Nanobody mutations at the surface of an FMN-binding protein

The binder covered a patch of strands, helices and loops on a pyridoxamine 5'-phosphate oxidase-related, FMN-binding protein from the Terrabacteria group. This surface mixed hydrophobic side chains with charges of both signs. All structures and binding effects described here were predicted by computer, not measured in a laboratory.

Target sequence: MDLEEAVAVVRQQHRAVLSTLRADGTPQMSPVLATTDDAGHVTVSTSEKSAKVRNLRRDPRAWLCVLPDEFFGRWVQVEGDVEIVELPDAMPLLEEYFRSISGEHDDWEQYRAAMRDEGRVLLRVTPTRAVSAPTG

Starting nanobody: EVQLQASGGGLVQPGGSLRLSCAASGIDKFFVTMSWYRQAPGKQREVVATITYDGKTNYQDSVEGRFTISRDMAKNTVYLQMNSLKPEDTAVYFCNAQDVFDPDLDYWGQGTQVTVSS

Predicted complex (target, then binder):
């Protein structure tokens, strides 16, 4: 599967497992919701204080296994290098991430205040390799 | 800064009632799952009740029918109404908020002691 096809799948299938590297090189894996931007990045919203962010500040490599709603449906793994975008620059990206997954927020001012209070960041993955289950 | 403040604990006789409150600030109240946990001495912390942003509730079997979780969206406060209390309910009770976009993001309040004894 080429990278553009993989990115297109992530836009439609948001549930994923994100893998990052601990200091000793072992994987740390956690569930996330992922989507894409118009420039072909895979995006994830998380807190600047999370373990995944601490790992990525040390070693910016990530792996995402993107899962369909059906357990044996079409899955995609995306690998890439991560840029951690912080506030205030992250705010428009965090809003776009939310829109892509959930649509319009009922109260954007409350959302923005919460993103600041939570110390939210936007992980922007530039894909370098993709693997998928065989289609169909 | 995200803060959760739990209150309403106390000493009560068996069969009595208590109402716990958890006031939350600094979170997106529309997209968190709120929970009450408890921890008895020498035991691991266990989930008691959960409520999602759309109002769906779940209860541990041992408390279903006696405890009710609810939330006031205007006050950003979650409640646990505890009726027909038993000595087994004695524990420190904690509130928790978990982000629906990243389940690793969760926030804990300080505990409130509930003691049920004759």

Numbering runs sequentially along each chain, without an antibody scheme. The binder's CDR3 reached target strand residues around L33 and T46 and helical residues such as K52 and F98, while its CDR1 lay against the target's H105 loop. A script made each candidate by mutating the incumbent, the best design so far.

For the G26R+D99W candidate, the predicted interface was far worse. The binder's G26, in CDR1, had grazed target A114, D117 and E118, while its D99, in CDR3, had formed a salt bridge with target R120. No reliable pose emerged. Tryptophan cannot keep that charge pairing, but either bulky replacement could have been responsible.

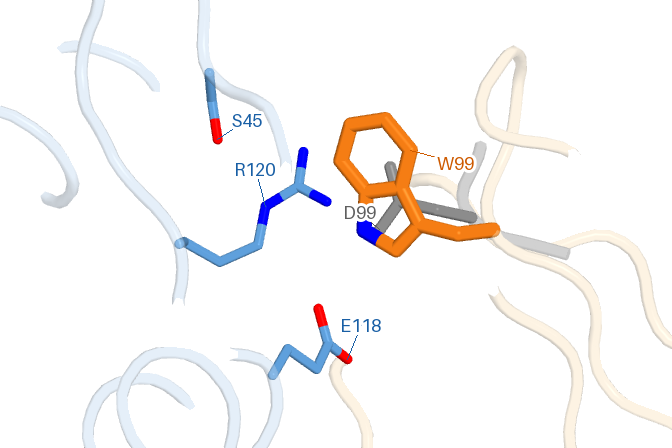
D99W near target S45, E118 and R120, with the old side chain gray, the new one orange and target residues blue. The close-ups each come from a single predicted structure, whose polar contacts are dashed; only those that persist from model to model count as bonds in the text.

F30I left the binder's predicted binding about the same. This CDR1 phenylalanine had packed against target H105 and Q110, and isoleucine rested on H105 and D106 instead. An aromatic ring seemed dispensable here.

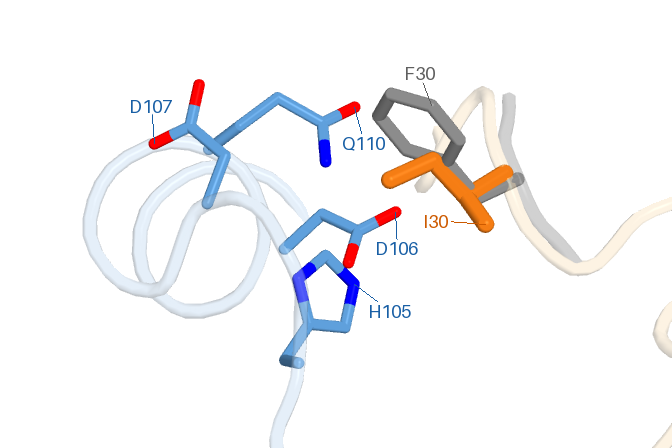
F30I beside target H105, D106 and Q110.

When L105R was modeled, the complex was greatly destabilized. The binder's CDR3 leucine had packed on target T46 and S47, and the arginine variant had no trustworthy pose. A long, positive side chain may have fitted poorly at a site that also held the target's R120.

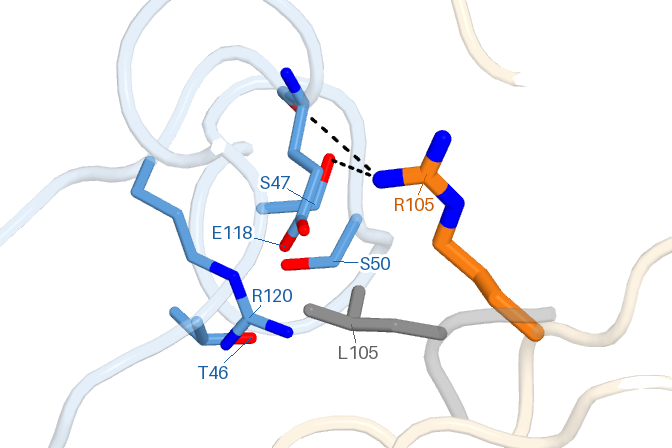
L105R near target T46, S47 and R120.

Relative to the incumbent, G26D sharply weakened the predicted association, leaving no dependable pose. The binder's glycine had sat beside the acidic target residues D117 and E118, so repulsion was plausible. Glycine also fits tight spaces and permits unusual backbone angles, so adding any side chain might have been costly.

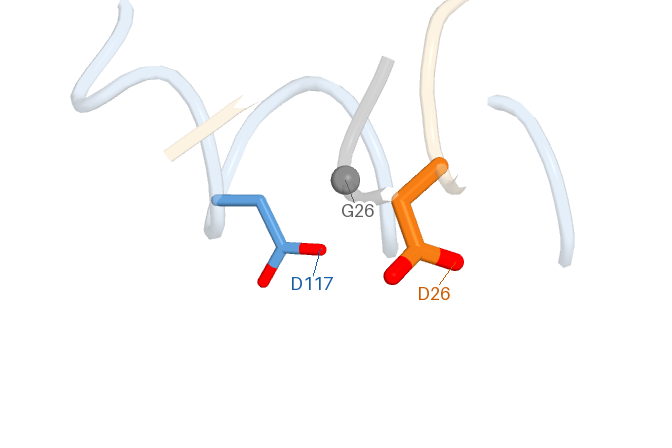
G26D next to target D117.

The computed consequence of F30L+F101K was a large loss, with no confident placement of the binder. Its F101, in CDR3, had packed against target L33, Y97, F98 and I101 and made a backbone hydrogen bond with L33. Since binder position 30 had tolerated isoleucine, the likelier cause was putting a charged lysine into this hydrophobic cluster.

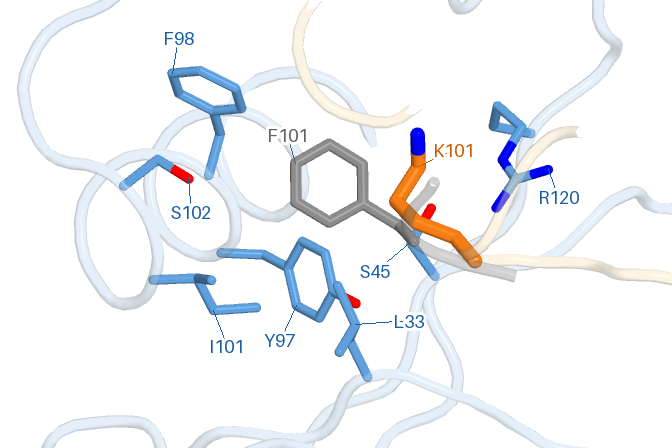
F101K among target L33, Y97, F98 and I101.

For G26N+D28L, predicted affinity fell steeply and the pose became uncertain. The binder's D28, in CDR1, had hydrogen-bonded to target H105 and Q110, which a leucine side chain cannot do. The neighboring glycine was replaced too, so the two effects could not be separated.

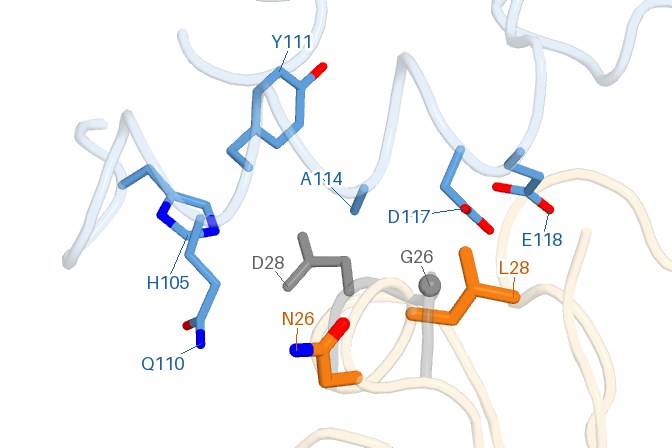
G26N and D28L near target H105, Q110, D117 and E118.

With F31M+F101V, the modeled interface was much poorer, and no convincing pose was found. The binder's F31, in CDR1, had packed on target F98 and H105. Both replacements were still nonpolar, but valine may have been too short to fill the space that binder F101 had occupied.

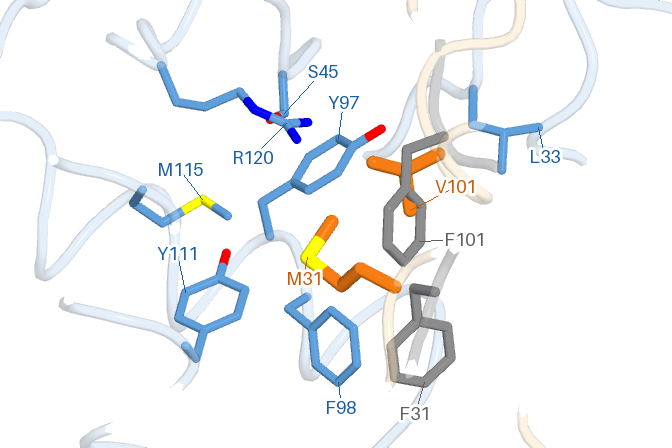
F31M and F101V near target L33, Y97, F98 and Y111.

D104Y was predicted to make the nanobody bind far worse. Its CDR3 aspartate had formed a hydrogen bond with target S30 and a salt bridge with K52. Tyrosine lost both and packed on target S50 instead. That contact apparently could not replace a negative charge facing the lysine.

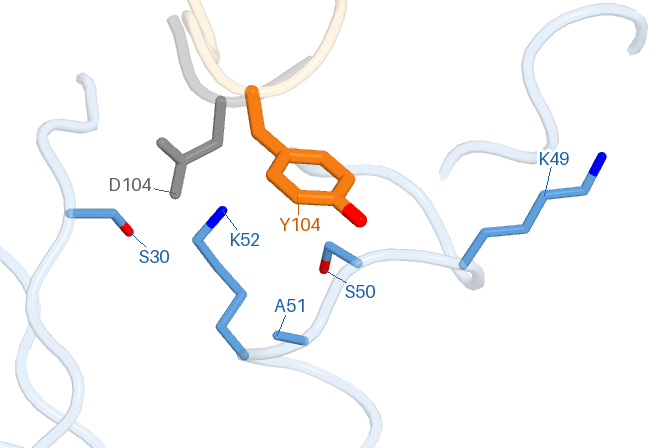
D104Y beside target S30, S50 and K52.

Modeling D28Y+Y107K gave a much less stable complex, without a credible pose. The binder's Y107, in CDR3, had only brushed target E118. Lysine might have complemented that acid, but any benefit was hidden, perhaps because a bulky ring displaced binder D28 from its hydrogen bonds.

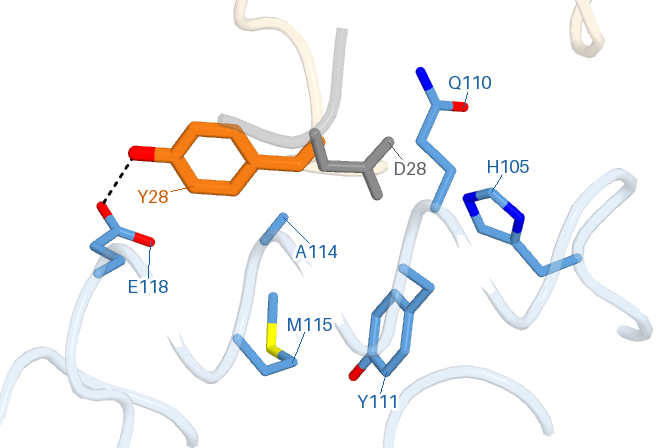
D28Y near target H105, Q110 and Y111.

Compared with the incumbent, D99E+F101G greatly weakened the computed association. Glutamate kept the charge that had paired with target R120, though on a longer arm, while glycine removed the binder's ring from the hydrophobic cluster. The missing ring was the more obvious suspect, but no reliable pose was available to check this.

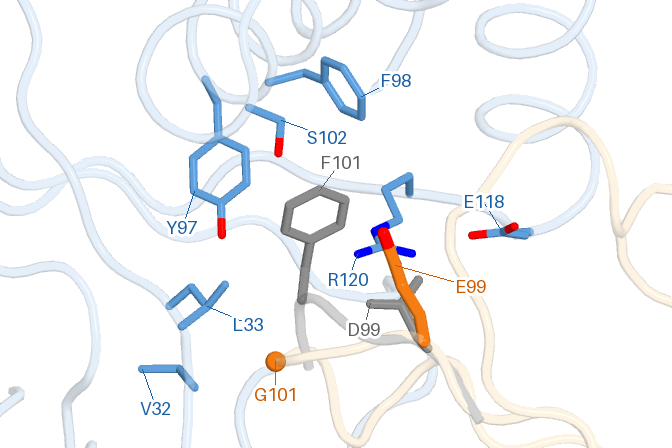
D99E and F101G laid onto the earlier design's pose, near target L33, Y97, F98 and R120.

For D102Q+L105N, the predicted result was a heavy loss, and the binder could not be placed with confidence. Its D102, in CDR3, had hydrogen-bonded to target T46 and formed a salt bridge with K52. Glutamine removed that charge, while asparagine made the leucine's packing position polar. Either could have mattered.

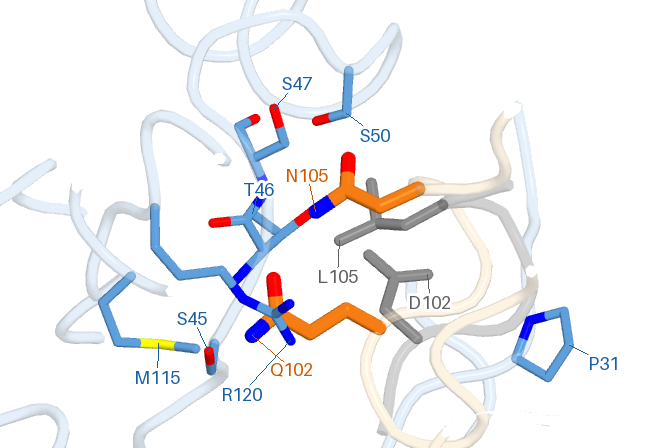
D102Q and L105N laid onto the earlier design's pose, near target T46, S47 and S50.

With F30Y+P103R, predicted affinity rose, and this candidate became the incumbent. Tyrosine kept the packing on target H105 and Q110. In CDR3, arginine packed on target P31 as proline had, and added a backbone hydrogen bond to it. Proline lacks a backbone NH, so replacing it may have allowed this bond, although neither mutation was tested alone. Binder D102 also gained packing on target V32, and binder D104 traded its hydrogen bond to target S30 for packing.

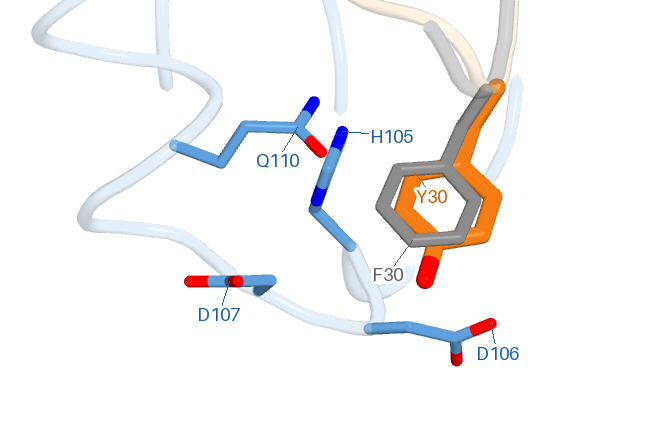
F30Y beside target H105, D106 and Q110.

For the D28W variant, the predicted interface was far worse and the pose unresolved. In the incumbent, binder D28 had packed on and hydrogen-bonded to target H105. This single mutation supported the idea that the site suited a small polar side chain better than the larger, more hydrophobic ones tried.

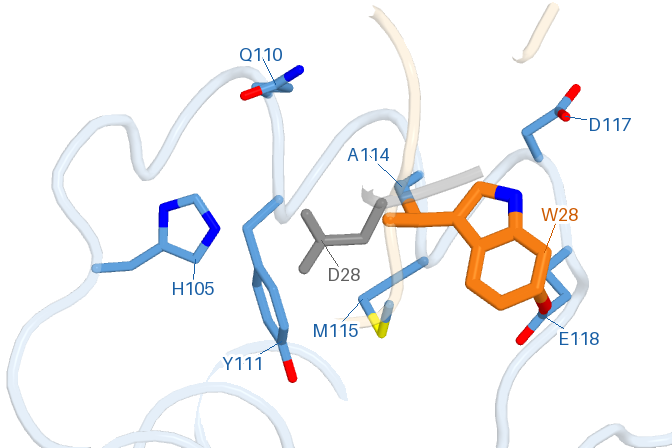
D28W near target H105, Q110 and Y111.

F31S made the binder bind better in the prediction and was carried forward into a new incumbent. The phenylalanine had packed on target F98, S102 and H105, whereas serine only grazed F98 and Y111. However, binder Y30 left target Q110, packed on F98 and hydrogen-bonded to D106, while binder D28 gained packing on target Y111. Removing the ring probably let its CDR1 neighbors settle more favorably.

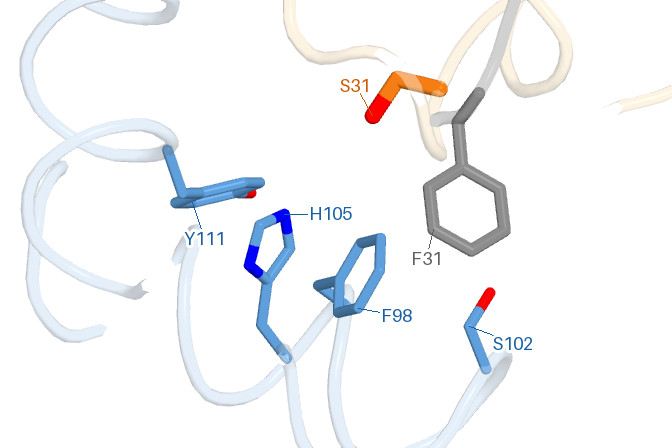
F31S near target F98, S102, H105 and Y111.

When D99Y was modeled, the complex was strongly destabilized. Tyrosine packed on and hydrogen-bonded to target E118, removing the aspartate's unfavorable closeness to that acid but also its salt bridge with R120. Binder Y30 lost its contact with target F98 and its bond to D106, and binder D102 left target V32. New hydrogen bonds to target Q110 and S30 apparently did not compensate.

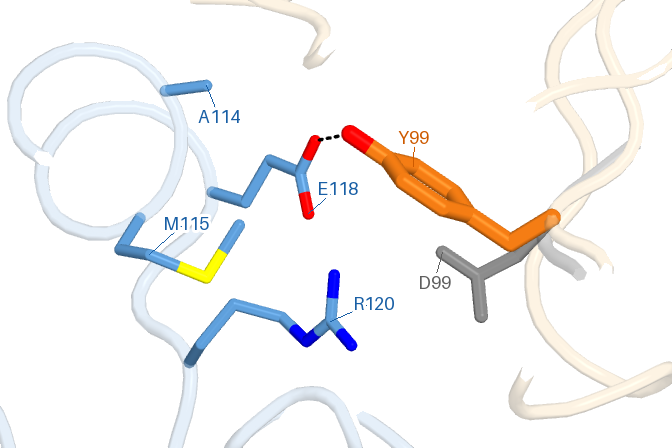
D99Y near target E118 and R120.

Against the incumbent, Y30M+R103F barely altered the predicted association and was not kept. Methionine retained the packing on target F98, H105 and D106 but lost the hydrogen bond to D106, which gained one from binder Y53. Phenylalanine preserved both the packing and the backbone bond with target P31, suggesting that arginine's charge was not essential there.

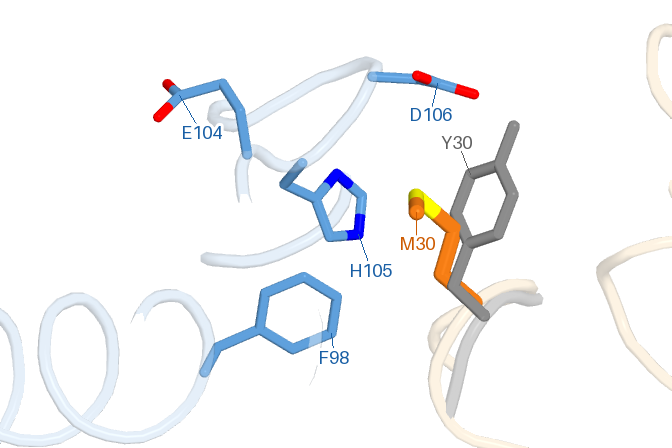
Y30M beside target F98, H105 and D106.

The best design overall carried F30Y+F31S+P103R. It was predicted to bind far better than the starting nanobody, with a confidently modeled interface.

Final nanobody: EVQLQASGGGLVQPGGSLRLSCAASGIDKYSVTMSWYRQAPGKQREVVATITYDGKTNYQDSVEGRFTISRDMAKNTVYLQMNSLKPEDTAVYFCNAQDVFDRDLDYWGQGTQVTVSS

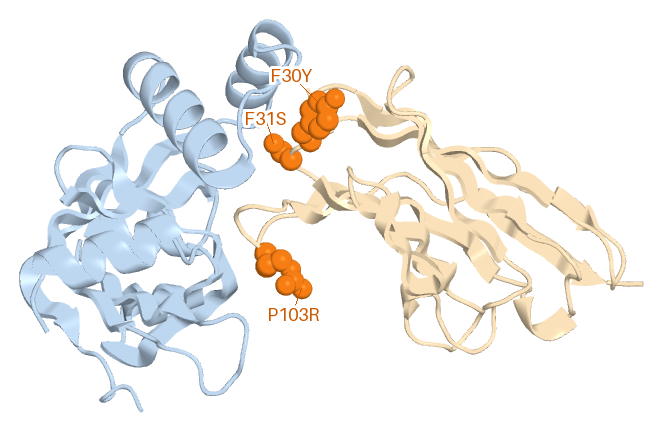
The whole final complex, with the target pale blue, the binder pale orange and side chains that differ from the start as orange spheres.

For this target, the predictions favored a CDR3 that combined hydrophobic packing with well-placed acids. Binder F101 filled the cluster of target L33, Y97, F98 and I101, and binder L105 covered target T46 and S47. Binder D99 paired with target R120, while binder D102 and D104 paired with target K52. The evidence for F101 and D102 was less direct, because they were only mutated alongside other positions. Binder position 103 accepted arginine or phenylalanine, each bonding through its backbone to target P31.

In CDR1, the predictions favored glycine at 26, aspartate at 28 against target H105, a sizable uncharged side chain at 30, and a small serine at 31. They argued against adding bulk at 26 or 28, replacing the interface aspartates with aromatic rings, and shrinking or charging the hydrophobic side chains at binder positions 101 and 105.